Student: How does a small helical binder grip a surface where greasy patches lie among charged side chains? It has to cover the hydrophobic parts without leaving charges stranded. My target is a Trametes protein of the nucleotidyl transferase AbiEii/AbiGii toxin family.

Target sequence: MSRTGLAALSDAIGENYASLGLTQDALPIRAIVAGGALAVLKFGTRTSTLDVDFALDAPQGALEESLVKLAATDAVRRVNDGNLGHYWFNPAVRFYAHMAPYGTTYADALAQGEVVFETTHLVLYAMPWRFQLFRKLARMSRDSRCGLEVRATDVQDAANILWHMREKGGREVTFEEVCGWYVDPRVRMSKEAAGLVADSYREQYGGSFVV

Starting binder: MTEEEREELIKQLIEDIREYLKYNFKTLLIQIDLIIKRNDSPDDVKELIEEVVASDIVEVVETIGEMILDHFANL

Co-folded model of the target and the binder:
Amino acid sequence: MSRTGLAALSDAIGENYASLGLTQDALPIRAIVAGGALAVLKFGTRTSTLDVDFALDAPQGALEESLVKLAATDAVRRVNDGNLGHYWFNPAVRFYAHMAPYGTTYADALAQGEVVFETTHLVLYAMPWRFQLFRKLARMSRDSRCGLEVRATDVQDAANILWHMREKGGREVTFEEVCGWYVDPRVRMSKEAAGLVADSYREQYGGSFVV
Amino acid sequence: MTEEEREELIKQLIEDIREYLKYNFKTLLIQIDLIIKRNDSPDDVKELIEEVVASDIVEVVETIGEMILDHFANL
Repeated sequence: MSRTGLAALSDAIGENYASLGLTQDALPIRAIVAGGALAVLKFGTRTSTLDVDFALDAPQGALEESLVKLAATDAVRRVNDGNLGHYWFNPAVRFYAHMAPYGTTYADALAQGEVVFETTHLVLYAMPWRFQLFRKLARMSRDSRCGLEVRATDVQDAANILWHMREKGGREVTFEEVCGWYVDPRVRMSKEAAGLVADSYREQYGGSFVV
Repeated sequence: MTEEEREELIKQLIEDIREYLKYNFKTLLIQIDLIIKRNDSPDDVKELIEEVVASDIVEVVETIGEMILDHFANL
């Protein structure tokens, strides 16, 4: 499902970029992605309709983002199967990806080099795994502090990221290490939230996330 | 935290929201302008603009909501 939607998005970009005054040099559009898209495209742990969270490079201007947003709406019409919502490919994560202390996130994703979708019009890179894990734990910690239920999908995604990073790096990371990856005064990490991730990681993968 | 640190966090939230909305509206207006220029039918223009505006409303609500929750968690 996500690959069908991404193909339609790619086609719409190719058909519309010139109408916005962009030249062929603007292609491929390169974006970094996170969220449920990676659970489907990379991990294969979900098959449901998903939102793709994206960000463009900070120097890319309003024309490129307008192209992508318009093309994402057009993709819904092209797929026409009811599984894509009008907001399935959204830039909400750009708020975090371009602000301190996360200002290198786009460059780090390109250096990481994990392409999850590629056409002549569109290339999608996985966001840095450190960024994704840090932000997932931050959100779980915030939700817990605010009296909200911690999202089961956040716990599962965090466990999957730990597994992926162990497979690539050959060692387990610890909660203390994760907390040190970024200095963000808006984040107060929770050992309770990290404990949920540690339990899920152990149950699913036999791994150890020391909290 | 000090009263001064709390006030600075609130100012930062307001500035983040302002900058986000400014950028968001710029991209929305670019999309609307293109829809109007490319379509001759008033009914088609109306339908297409409604779709991009509906998508944009969802984006704004989700983005500002997350900003506020993050800020609340720090206060």

Tutor: Every structure here is modelled, and each effect on binding comes from a computed score rather than an experiment. Each round makes swaps in the template, the best binder so far, and is judged against it.

Student: The binder's Leu48, in its second helix, only grazes the target's Arg77. What does Leu48Val do?

Tutor: Predicted affinity increases greatly, and this becomes the template. Valine rests against Arg77, and salt bridges form from binder Arg38 to target Asp74 and binder Asp44 to target Arg77. The smaller side chain may let the helices settle closer.

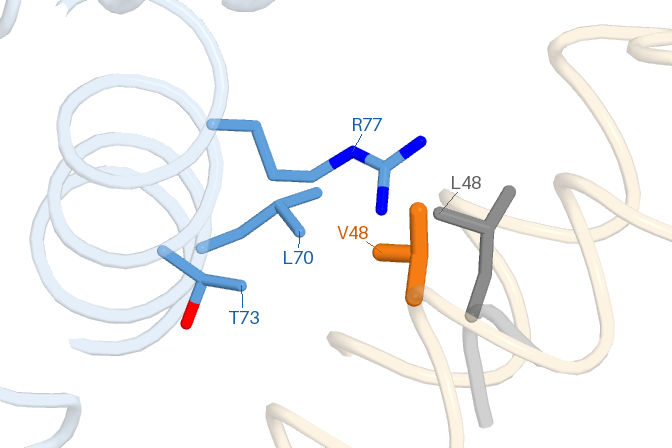
Leu48Val beside target Leu70, Thr73 and Arg77, with the old side chain gray, the new one orange and target residues blue. Here and below, any dashes link polar atoms that lie close in one sampled model; the text counts only contacts that most of the models share.

Student: Near the binder's end, Asn74 touches target Arg186 and hydrogen-bonds to its backbone. How about Asn74Asp?

Tutor: It is far inferior by the score. Aspartate still touches Arg186, but bonds to the target's Val187 backbone instead, and binder Asp44 and Val48 lose Arg77. The new charge finds no salt bridge and may shift the pose.

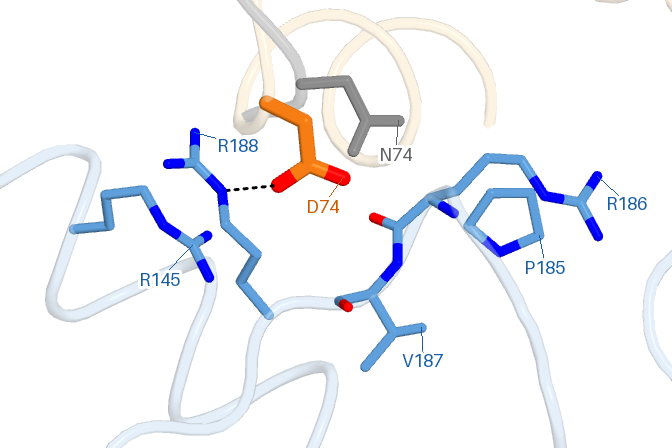
Asn74Asp with target Arg186, Val187 and Arg188.

Student: Binder Glu59, midway along the second helix, pairs with target Lys69 and lies against Tyr87 and Pro91, though close to the like-charged Glu65. And Glu59His?

Tutor: Predicted affinity decreases. Histidine keeps only Tyr87, so the lost salt bridge probably outweighs any relief from repulsion.

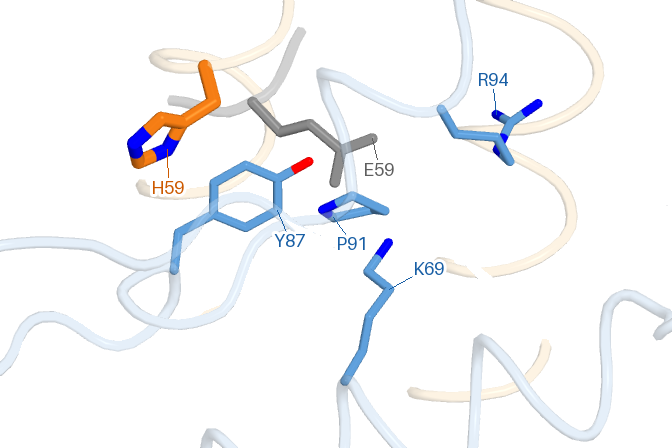
Glu59His with target Lys69, Tyr87 and Pro91.

Student: In the binder's first helix, Gln31 meets target Ser66 and Lys69 and hydrogen-bonds to the Leu70 backbone. What follows from Gln31Asp?

Tutor: A large decrease in predicted affinity, with no dependable model of the complex. A short, charged side chain may be costly to bury beside Leu70.

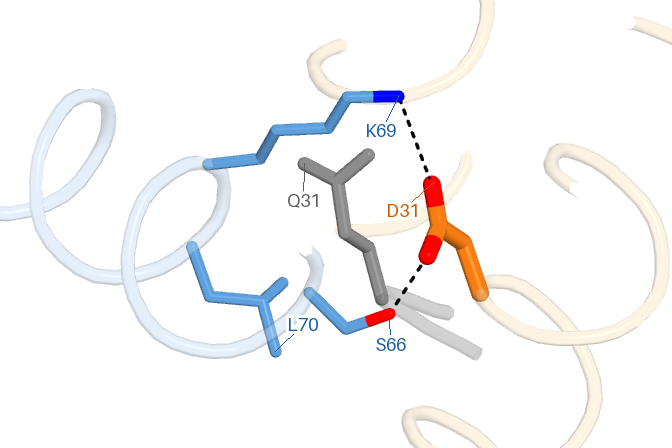
Gln31Asp with target Ser66, Lys69 and Leu70.

Student: And Gln31Met, replacing that same glutamine?

Tutor: That is superior by the score and becomes the template. Methionine gives up the hydrogen bond but lies across target Ser66, Lys69 and Leu70. A long, nonpolar side chain seems to suit leucine and lysine's hydrocarbon stem.

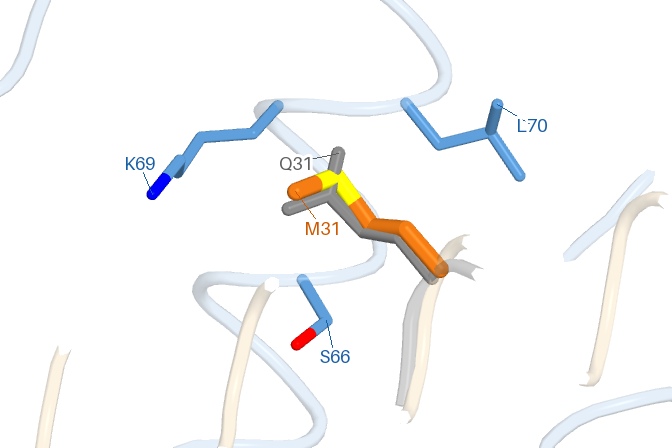
Gln31Met with target Ser66, Lys69 and Leu70.

Student: Binder Ala73, late in the second helix, touches target Arg142, and its backbone bonds to Arg145 and Arg188. What about Ala73Gly?

Tutor: Predicted affinity is essentially unchanged, so the template stays. Glycine retains only the Arg145 bond, suggesting that alanine's other contacts contribute little.

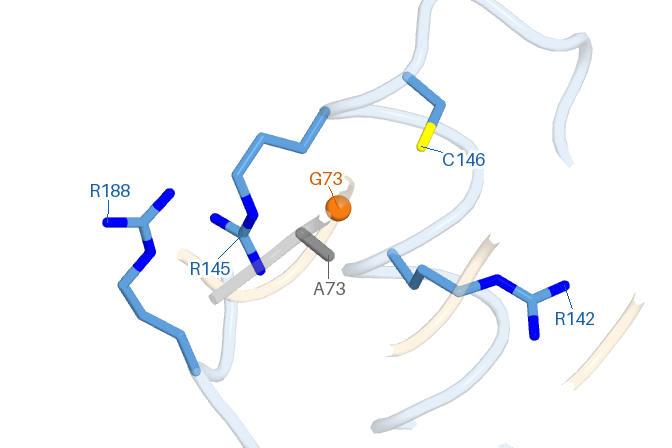
Ala73Gly with target Arg142, Arg145 and Arg188.

Student: Consider Met31Ala/Leu69Met/Asp70Ser/Ala73Ser. Met31 and Ala73 sit as described. Binder Leu69 touches target Arg142, Cys146 and Leu148, while binder Asp70 bonds to Tyr96 and pairs with Arg142.

Tutor: The combination is far inferior by the score. Ala31 reaches only target Ser66, and Met69 only Arg142. Ser70 touches Phe95 and Tyr96 without aspartate's polar bonds, while Ser73 trades the Arg188 bond for one to the Arg186 backbone. Thinner packing and the missing salt bridge could both matter, but no single swap can be blamed.

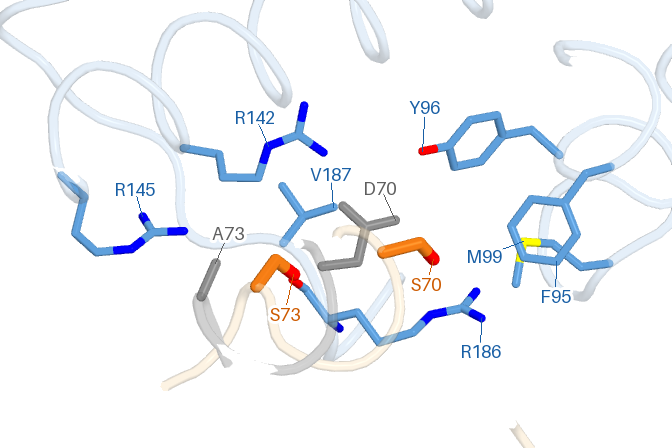
Ala73Ser and Asp70Ser with target Phe95, Tyr96, Arg142, Arg145 and Arg186.

Student: Arg38, in the binder's first helix, hydrogen-bonds to target Asn16 and pairs with Asp74. How does Arg38Leu fare?

Tutor: Predicted affinity decreases sharply, and the binder cannot be placed reliably. Leucine can make neither polar interaction, which suggests they anchor this end of the helix.

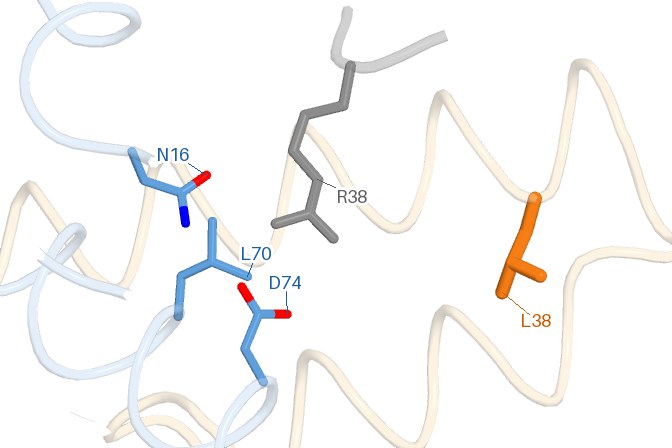
Arg38Leu, laid onto the template's pose, with target Asn16, Leu70 and Asp74.

Student: What of Val48Gln/Glu62Lys/Thr63Val/Asn74Ser, all in the binder's second helix? Val48 touches target Arg77, Glu62 brushes Tyr87, Thr63 skims Ala92 and Phe95, and Asn74 touches Arg186.

Tutor: Predicted affinity increases, and the whole set enters the template. Gln48 stays against target Arg77, Lys62 lies on Tyr87 and Ala92, and Val63 sits against Ala92 and Phe95. Ser74 has no lasting partner, and binder Asp44 and Glu47 lose their salt bridges to Arg77. Better coverage of the aromatic patch may explain the gain, though the swaps cannot be credited separately.

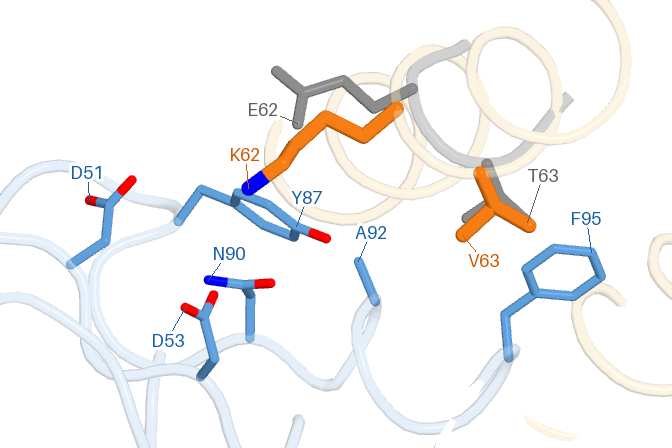
Glu62Lys and Thr63Val with target Asp51, Tyr87, Ala92 and Phe95.

Student: Along that helix, Val58 touches target Tyr87, Val63 covers Ala92 and Phe95, and Leu69 and Asp70 still flank Arg142. What comes of Val58Ala/Val63Thr/Leu69Phe/Asp70Glu?

Tutor: By the score, it is inferior. Ala58 and Phe69 keep their predecessors' partners, but Thr63 loses target Phe95 and scarcely reaches Ala92. Glu70 adds a salt bridge to target Arg135 while approaching the like-charged Asp184. Lost packing or repulsion could be responsible, and this round cannot separate them.

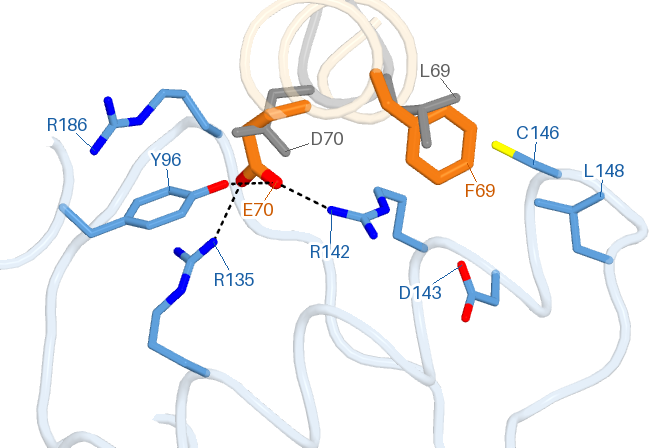
Asp70Glu and Leu69Phe with target Tyr96, Arg135, Arg142, Cys146 and Leu148.

Student: Leu75, at the binder's tip, hardly reaches target Arg188. Does Leu75Phe change anything?

Tutor: The two are about level by the score, and leucine stays. Phenylalanine also just brushes Arg188, so its ring seems to find little to cover.

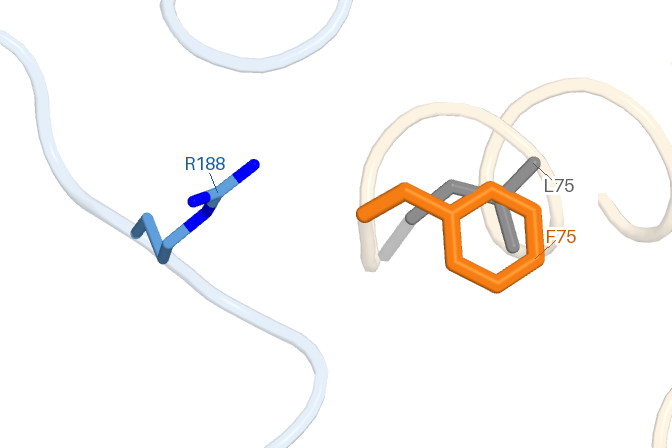
Leu75Phe with target Arg188.

Student: Binder Lys62 lies on target Tyr87 and Ala92. How about Lys62Arg?

Tutor: Predicted affinity holds steady, leaving the template as it is. Arginine keeps Tyr87, loses Ala92 and forms a salt bridge with target Asp51, apparently an even trade.

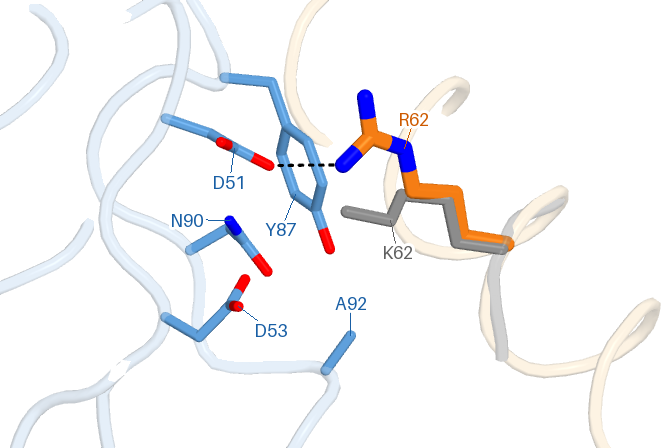
Lys62Arg with target Asp51, Tyr87 and Ala92.

Student: And Lys62Leu, from the same starting contacts?

Tutor: It is markedly inferior by the score, and no trustworthy pose emerges. With target Asp51 and Asp53 nearby, this spot may need a polar tip on a flexible stem, which leucine lacks.

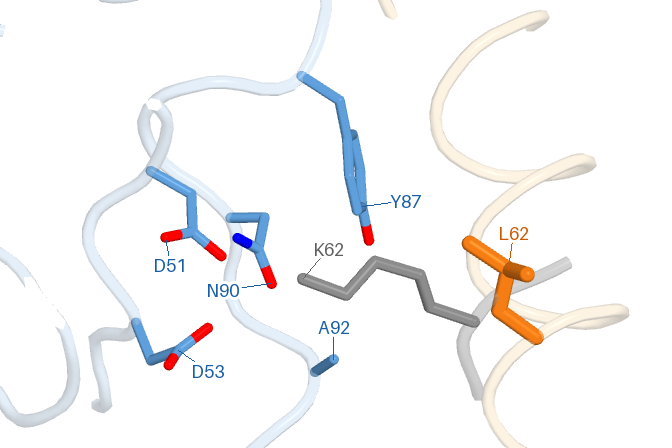
Lys62Leu with target Asp51, Asp53, Tyr87 and Ala92.

Student: Lys26, in the binder's first helix, has no consistent partner in the template. What does Lys26Ser do?

Tutor: It leaves predicted affinity about the same and is not kept. Serine only grazes target Ala62, as fits a position on the rim.

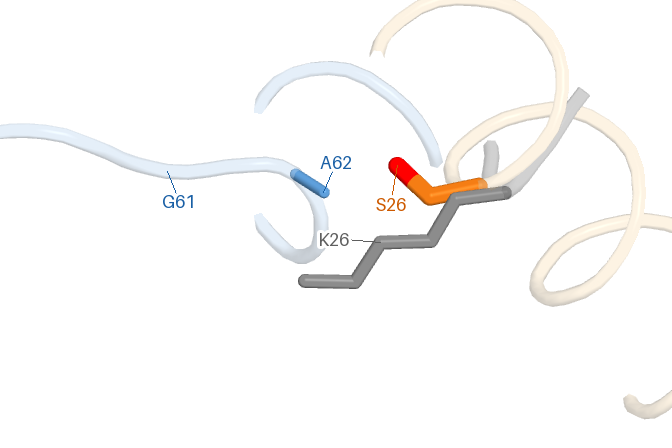
Lys26Ser with target Gly61 and Ala62.

Student: Ser55, in the binder's second helix, touches target His86 and hydrogen-bonds to its backbone. What about Ser55Pro?

Tutor: Predicted affinity decreases steeply. Proline still touches His86 but cannot donate that bond, and binder Val58 loses target Tyr87. Proline also tends to kink helices, which may add to the cost.

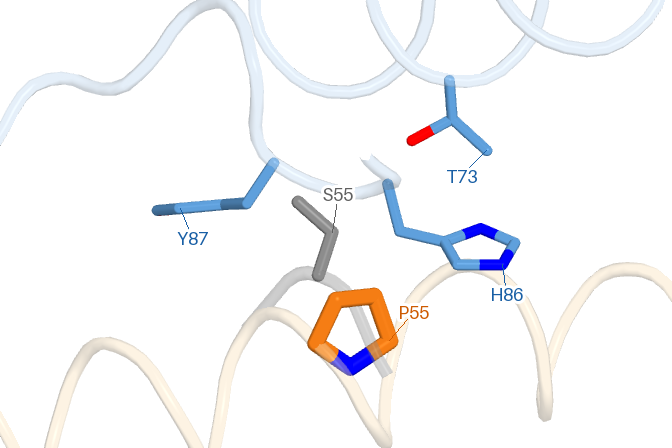
Ser55Pro with target Thr73, His86 and Tyr87.

Student: Binder Glu59 still pairs with target Lys69 and touches Tyr87 and Pro91. How does Glu59Phe compare?

Tutor: It is inferior by the score. The ring contacts target Tyr87, Asn90 and Pro91, but the salt bridge is gone, as is binder Glu66's hydrogen bond to target Tyr96. Together with histidine, this suggests that a ring does not replace the negative charge.

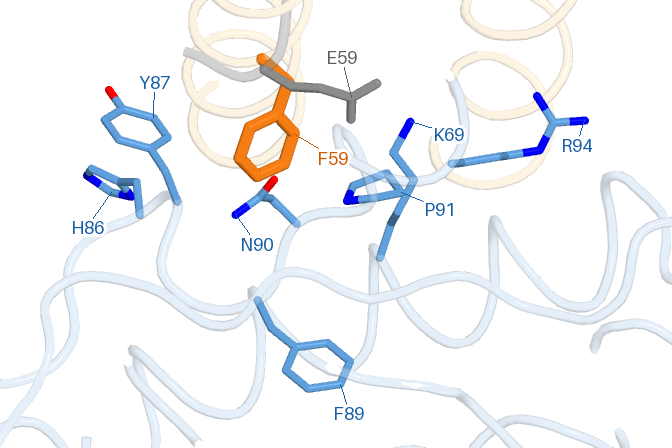
Glu59Phe with target Lys69, Tyr87, Asn90 and Pro91.

Student: Which design comes out best overall?

Tutor: The one carrying Gln31Met/Leu48Gln/Glu62Lys/Thr63Val/Asn74Ser. It is far superior to the start by the score, and its interface is modelled with confidence.

Final binder: MTEEEREELIKQLIEDIREYLKYNFKTLLIMIDLIIKRNDSPDDVKEQIEEVVASDIVEVVKVIGEMILDHFASL

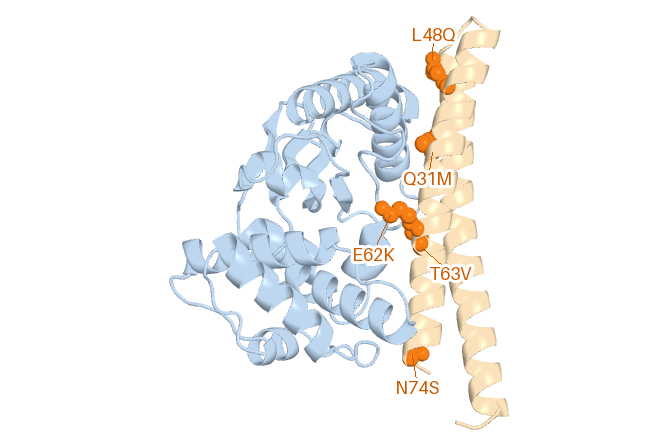
The final complex, with the target pale blue, the binder pale orange and side chains that differ from the start as orange spheres.

Student: So what does this target want from a binder?

Tutor: The predictions favor nonpolar packing held in place by polar anchors. On the binder's first helix, that means a long hydrophobic side chain at 31, joining Leu34 and Ile35 against target Leu70, and arginine at 38 for target Asn16 and Asp74.

On the second helix, they favor serine at 55 for the target's His86 backbone, glutamate at 59 for its Lys69, and lysine or arginine at 62 over its Tyr87. Valine outdoes leucine at 48, while glutamine there is supported only in combination. Valine at 63 on target Phe95, and leucine at 69 and aspartate at 70 beside target Arg142, also rest on grouped swaps.

Binder positions 26, 73 and 75 tolerate the single swaps tried. The predictions argue against aspartate at 31 or 74, leucine at 38 or 62, proline at 55, and trading the charge at 59 for a ring.